# Substitutions in a minibinder against a lipoprotein

The target is a lipoprotein, and the sequence used here may represent one domain of it. Its binding site consists of a stretch of β-strands together with neighbouring loops and helices.

Target sequence: MFQRKPVLAALVAIAALAGCRGEGELVVDQGVGITSVLSSCPAVGIPDYTGDVTLFSGGGKTAADLDVTAAMTNLRATCDDSGDKVYTTATFDVVARRADARGSRTVTIPYFVTVVRAGSAVVSKRVGEITLDFAEGEERASASGQAASYVDRAASSLPQDIRERITRRRRPGDPEAALDPLADPEVKAAIARTRFEMLIGFQLSEDQLAYNATR

Starting minibinder, 94 residues: MPLPIDLDDDDDALLVLFIYDEDGDQFIAVGRLTREGDRFRLTFEFDDEEFEVEVRAPDGFDADALDELRRAVEDELRRHGRRNPVVLFAPVRR

All structures and binding outcomes described here are computational predictions, and none comes from an assay.

The starting binder meets the target through strands 1, 2 and 5. Strand 1 presents L14, V16, F18 and Y20, strand 2 presents Q26, I28, V30 and R32, and strand 5 presents V86, L88, P91 and V92. Each round makes substitutions in the baseline, meaning the best design so far, and is compared with it.

1. I28M+A90L is predicted to diminish binding. On strand 2, M28 keeps isoleucine's contacts with target F112 and K125 and adds T114, while L90 on strand 5 settles against target Y49. However, the binder shifts, and its L14, V16 and Y20 lose their packing with target E197, P47 and L209, respectively. These losses probably outweigh the gains. The starting design remains the baseline.

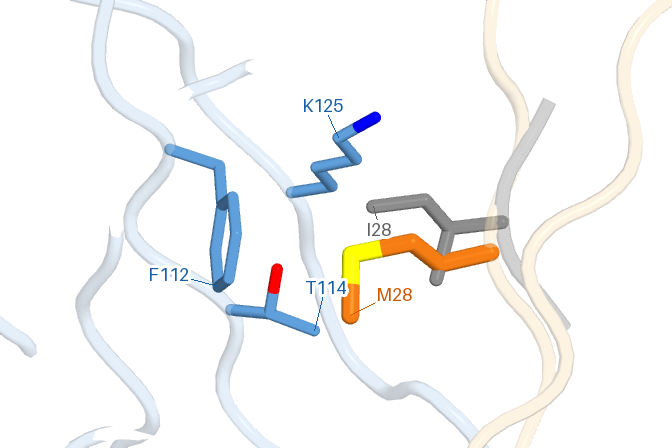
I28M beside target F112, T114 and K125, with the old side chain in gray, the new one in orange and target residues in blue. Here and below, any dashes link polar atoms that lie close in one sampled model; the text counts only contacts that most of the models share.

2. L3E+F18I+Y20K+G31S has a strongly negative predicted effect and is dropped. The variant cannot be placed reliably on the target. In the baseline, F18 rests against target T50, F112 and L209, and Y20 lies along target S205, E206 and L209, whereas binder L3 and G31 make only marginal contact. Removing both aromatic rings is a plausible cause, although no substitution is tested alone.

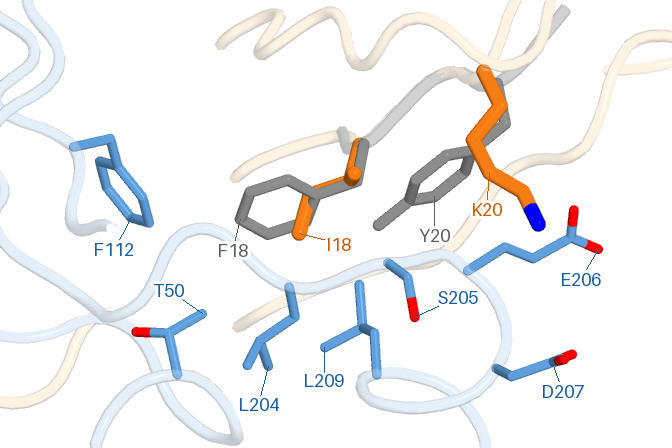
Y20K and F18I overlaid on the baseline pose, near target T50, F112, L204, E206 and L209.

3. L88I+R93W is predicted to boost binding. I88 on strand 5 touches target L209 and A210, as leucine does. In the C-terminal loop, W93 lies against target G45, replacing an arginine that only grazes target D48. The added packing may explain the gain, despite a lost hydrogen bond between binder Q26 and target Q203, but the two effects are not separated. Both substitutions enter the baseline.

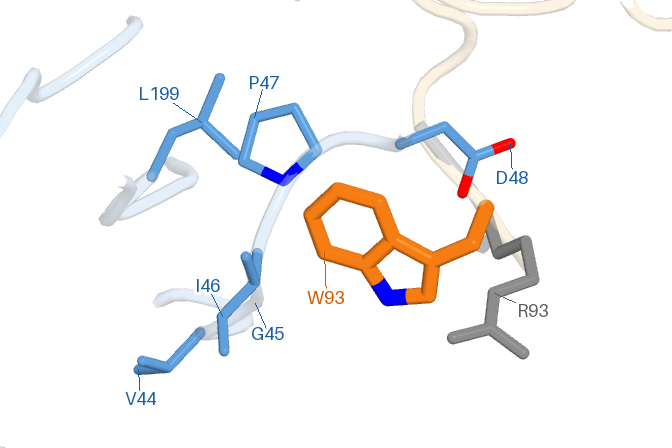
R93W with target G45, P47, D48 and L199.

4. A29V+I88T is expected to hurt binding. Position 29 on strand 2 scarcely reaches target V122 with either side chain. T88 keeps contact with target L209 but loses A210, which suggests that a smaller, polar residue covers this nonpolar helical patch less well. A contribution from A29V cannot be excluded, and neither substitution is kept.

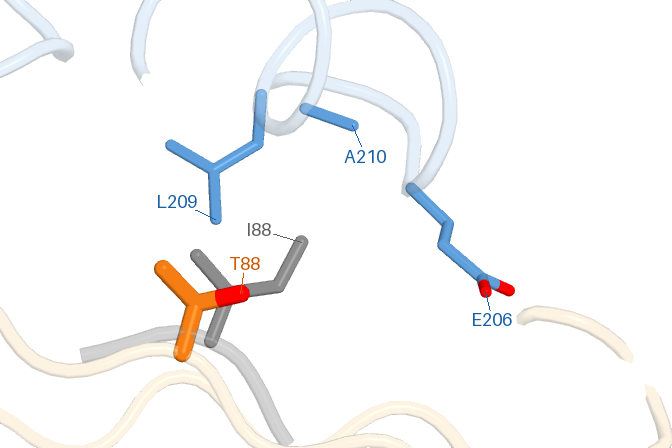
I88T facing target E206, L209 and A210.

5. With D10E+Y20M+F89I+A90L, predicted binding is greatly reduced, so the baseline stands. No dependable model of the complex emerges. Methionine lacks both Y20's ring and the hydroxyl available for hydrogen bonding to the backbone of target L204, and leucine may crowd the spot where A90 meets target D48 and Y49. Binder D10 and F89 have little contact to lose, although any of the four changes could contribute.

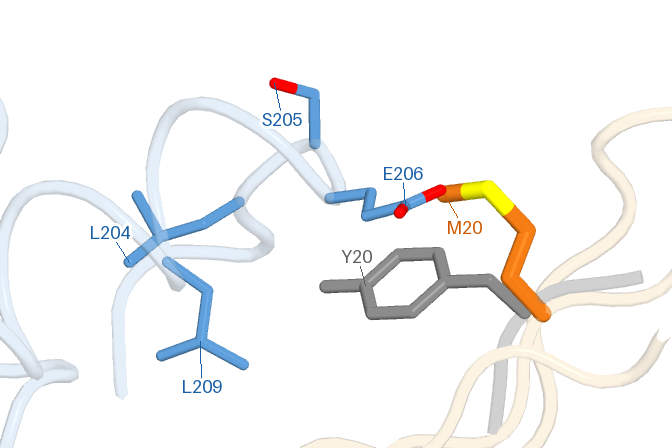
Y20M superimposed on the baseline pose, with target L204, S205, E206 and L209.

6. F18K+V30Q+R32Y+E45H is predicted to diminish binding sharply and is set aside. The binder's position is again uncertain. The changes would put a charge where F18 meets target F112 and L209, and a longer, polar group where V30 meets target V116, both likely to be costly on nonpolar surfaces. They also replace R32, which hydrogen-bonds to the backbone of target A118, and E45, which hardly reaches the target.

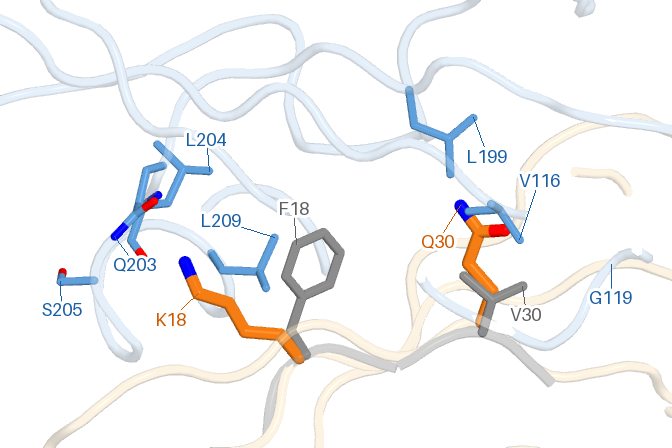
V30Q and F18K laid onto the baseline pose, near target V116, G119, L199 and L209.

7. V30A is predicted to boost binding greatly and joins the baseline. Alanine keeps the contact with target V116 and adds S120. Nearby, binder R32 gains packing and a backbone-to-backbone hydrogen bond with target G119, and binder D12 forms a salt bridge with target R195. The smaller side chain probably lets strand 2 sit closer to the target, which appears to outweigh the loss of hydrogen bonding between binder Q26 and target K125.

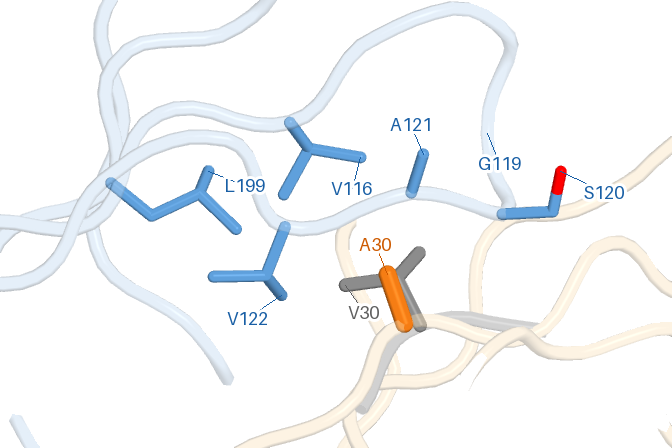
V30A among target V116, G119, S120, V122 and L199.

8. A13V leaves predicted binding essentially unchanged. Neither side chain at this strand 1 position makes lasting contact with the target, so the added bulk presumably has little to act on. Elsewhere, binder Q26 regains a backbone hydrogen bond with target K125, while binder A30 loses contact with target S120. The baseline keeps A13.

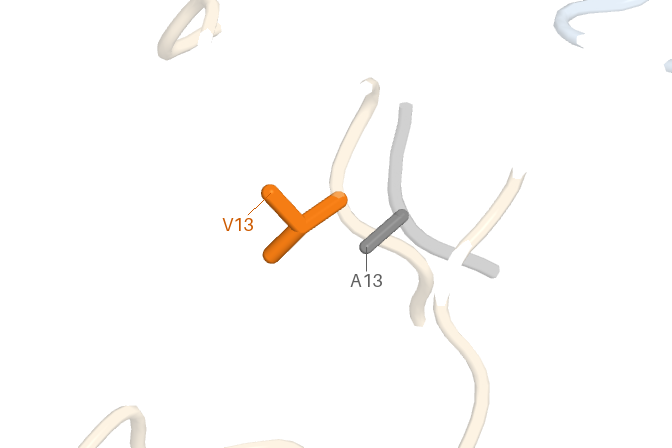
A13V, with no target residue near enough to be drawn.

9. D10Q+I28M+P91R+W93R has a positive predicted effect, and all four substitutions are carried forward. Q10 lies against target P185 and K188, where aspartate only brushes K188, and M28 again adds target T114. R91 preserves proline's backbone pairing with target D48. R93 trades tryptophan's hydrogen bond to target D48 for backbone pairing with target G24 and L26 and a salt bridge with E25. The interface thus spreads at both binder loops, but no single change can be credited, and I28M also appears in the unfavorable round 1.

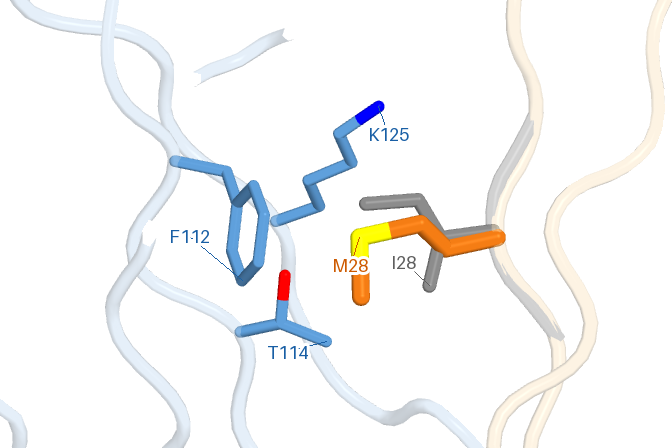
I28M against target F112, T114 and K125.

10. E45F+I88L is expected to make little difference to binding and is not retained. On strand 3, F45 matches glutamate's backbone hydrogen bond with target S120 and its packing against target S120 and A121. L88 likewise keeps target L209 and A210. Position 45 may work mainly through its backbone, while position 88 seems to accept either leucine or isoleucine.

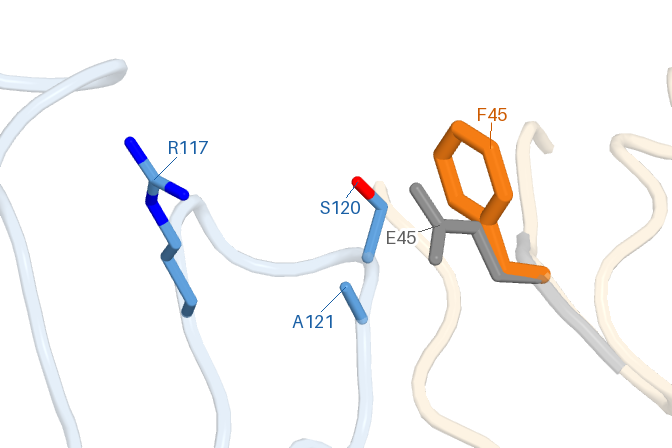
E45F next to target R117, S120 and A121.

11. With D12Q, predicted binding is reduced. The neutral glutamine loses aspartate's salt bridge with target R195 and finds no stable contact in its place. The neighbouring bridge from binder D11 to target K188 also disappears, and a new one from binder R91 to target D48 evidently does not compensate. Negative charge at position 12 probably helps hold this loop near the target's basic residues, and D12 stays.

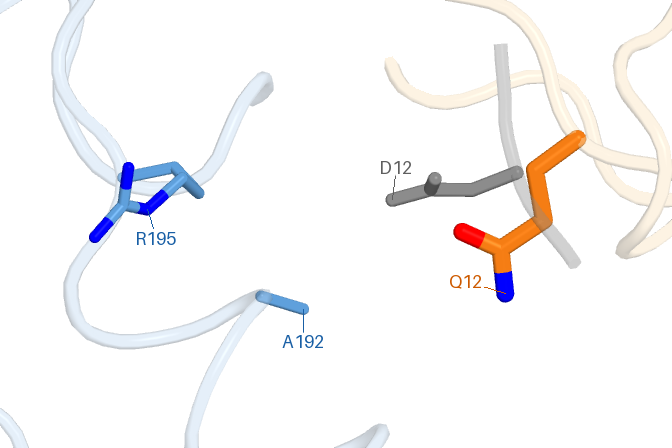
D12Q near target A192 and R195.

12. D12E+M28Y is expected to hurt binding severely and is discarded. The local contacts do not explain this: E12 keeps the salt bridge with target R195, and Y28 keeps methionine's packing while adding a hydrogen bond to target T114. Elsewhere, binder M1, D11 and Q26 lose polar interactions with target Y49, K188 and K125, respectively. The bulky, rigid tyrosine may disturb the wider fit, although it is not tested alone.

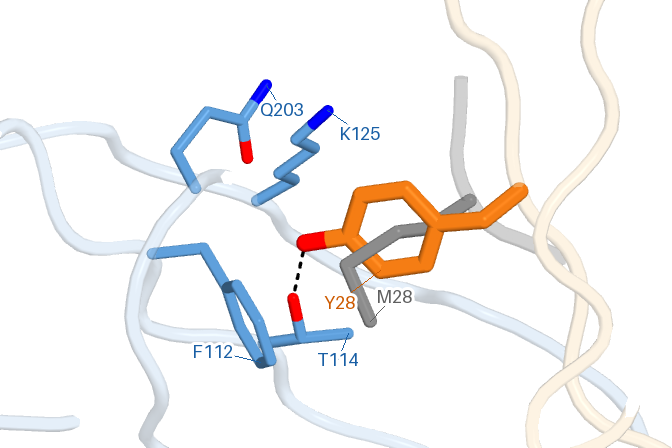
M28Y with target F112, T114, K125 and Q203.

13. The predicted effect of Y20F+R93T is roughly neutral, and the baseline stands. F20 gives up the hydrogen bond to target L204 but still lies along S205, E206 and L209. T93 loses the salt bridge with target E25 but retains backbone pairing with target G24 and L26. This suggests that the ring at position 20 and the backbone at position 93 matter more than the polar side-chain groups.

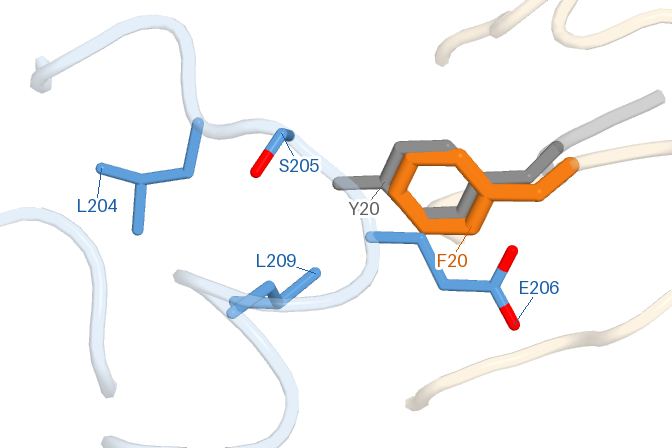
Y20F alongside target L204, S205, E206 and L209.

14. With Q10D+D12E, predicted binding is about the same, and neither substitution is adopted. D10 only skims target P185 and K188, and E12 no longer bridges to target R195. Read alongside round 11, this suggests that the loop's negative charge matters more than one particular salt bridge. Tolerance of D12E here also points to M28Y as the likelier cause of the decline in round 12.

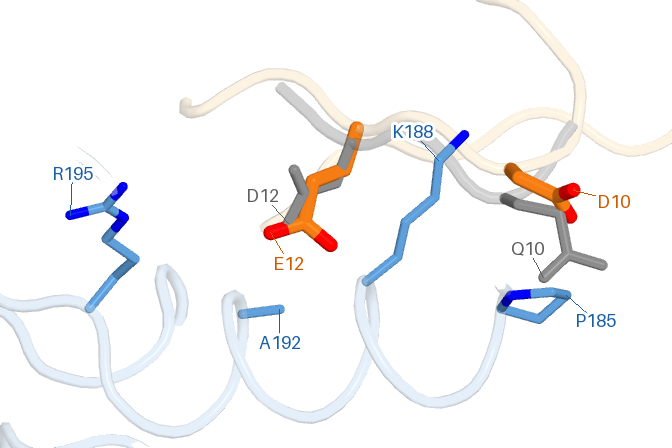
Q10D and D12E near target P185, K188, A192 and R195.

15. D11N+D12N+F18D+F44Y is predicted to diminish binding greatly and is dropped. No reliable bound arrangement is found. The asparagines remove the charges that pair with target K188 and R195, and D18 would place a carboxylate against target F112 and L209. Both changes are plausible causes, while F44 on strand 3 has only a glancing contact with target S120 to lose.

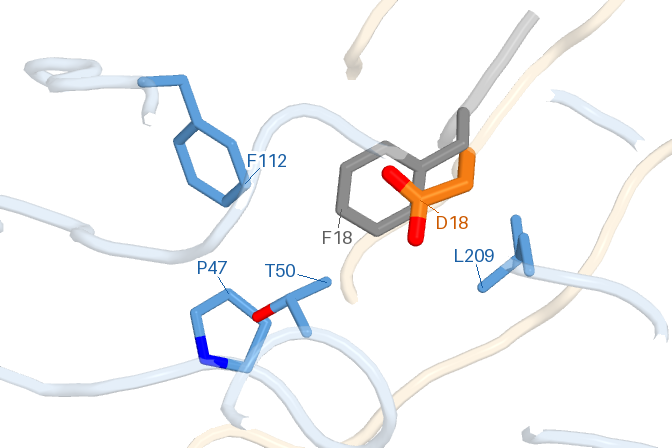
F18D with target P47, T50, F112 and L209.

16. G31T is expected to hurt binding. Glycine on strand 2 forms a backbone-to-backbone hydrogen bond with target G119, whereas threonine hardly reaches that residue. Binder M1, D12 and V16 also lose interactions with target Y49, R195 and P47, despite some gains around binder F18, Y20 and Q26. A branched side chain probably hinders the close approach of the two backbones, and the baseline keeps G31.

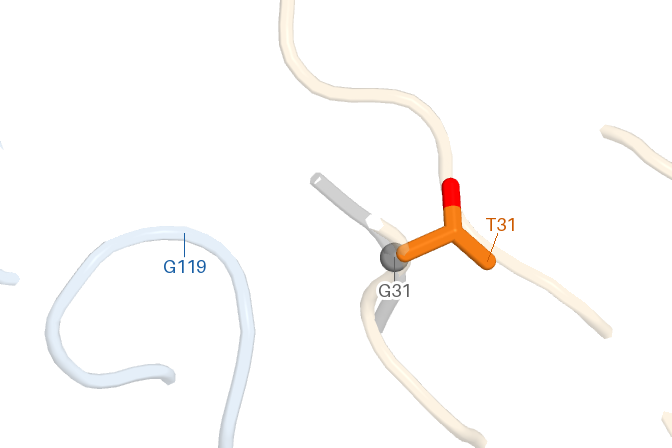
G31T beside target G119.

The best design overall is the baseline from round 9. It differs from the start by D10Q+I28M+V30A+L88I+P91R, with position 93 back at arginine, and its predicted binding is greatly improved, with a confidently modelled interface.

Final sequence: MPLPIDLDDQDDALLVLFIYDEDGDQFMAAGRLTREGDRFRLTFEFDDEEFEVEVRAPDGFDADALDELRRAVEDELRRHGRRNPVVIFARVRR

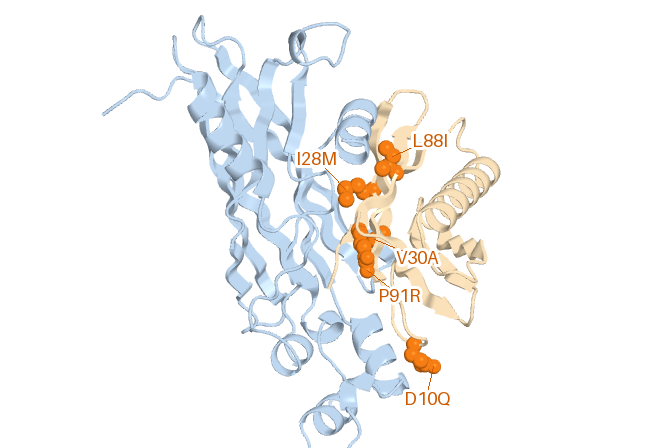
The whole final complex, with the target in pale blue, the binder in pale orange and side chains that differ from the start as orange spheres.

Taken together, the predictions favor a nonpolar centre with carefully sized side chains. Binder F18 and M28 cover target F112, an aromatic ring at position 20 lies along target S205 to L209, and isoleucine or leucine at position 88 meets target L209 and A210. Binder L14, V16 and V92 add packing but are never varied. The clearest single gain comes from alanine at position 30, which, with glycine at 31, appears to let strand 2 pair with the backbone of target G119.

At the edges, the predictions favor acidic residues at binder positions 11 and 12, facing target K188 and R195. They also favor designs that keep backbone pairing from binder positions 45, 91 and 93, which persists with different side chains. They argue against neutralizing position 12 or placing threonine at 31. On the weaker evidence of combined substitutions, they also disfavor losing the ring at 18 or 20, tyrosine at 28, glutamine at 30, threonine at 88 and leucine at 90.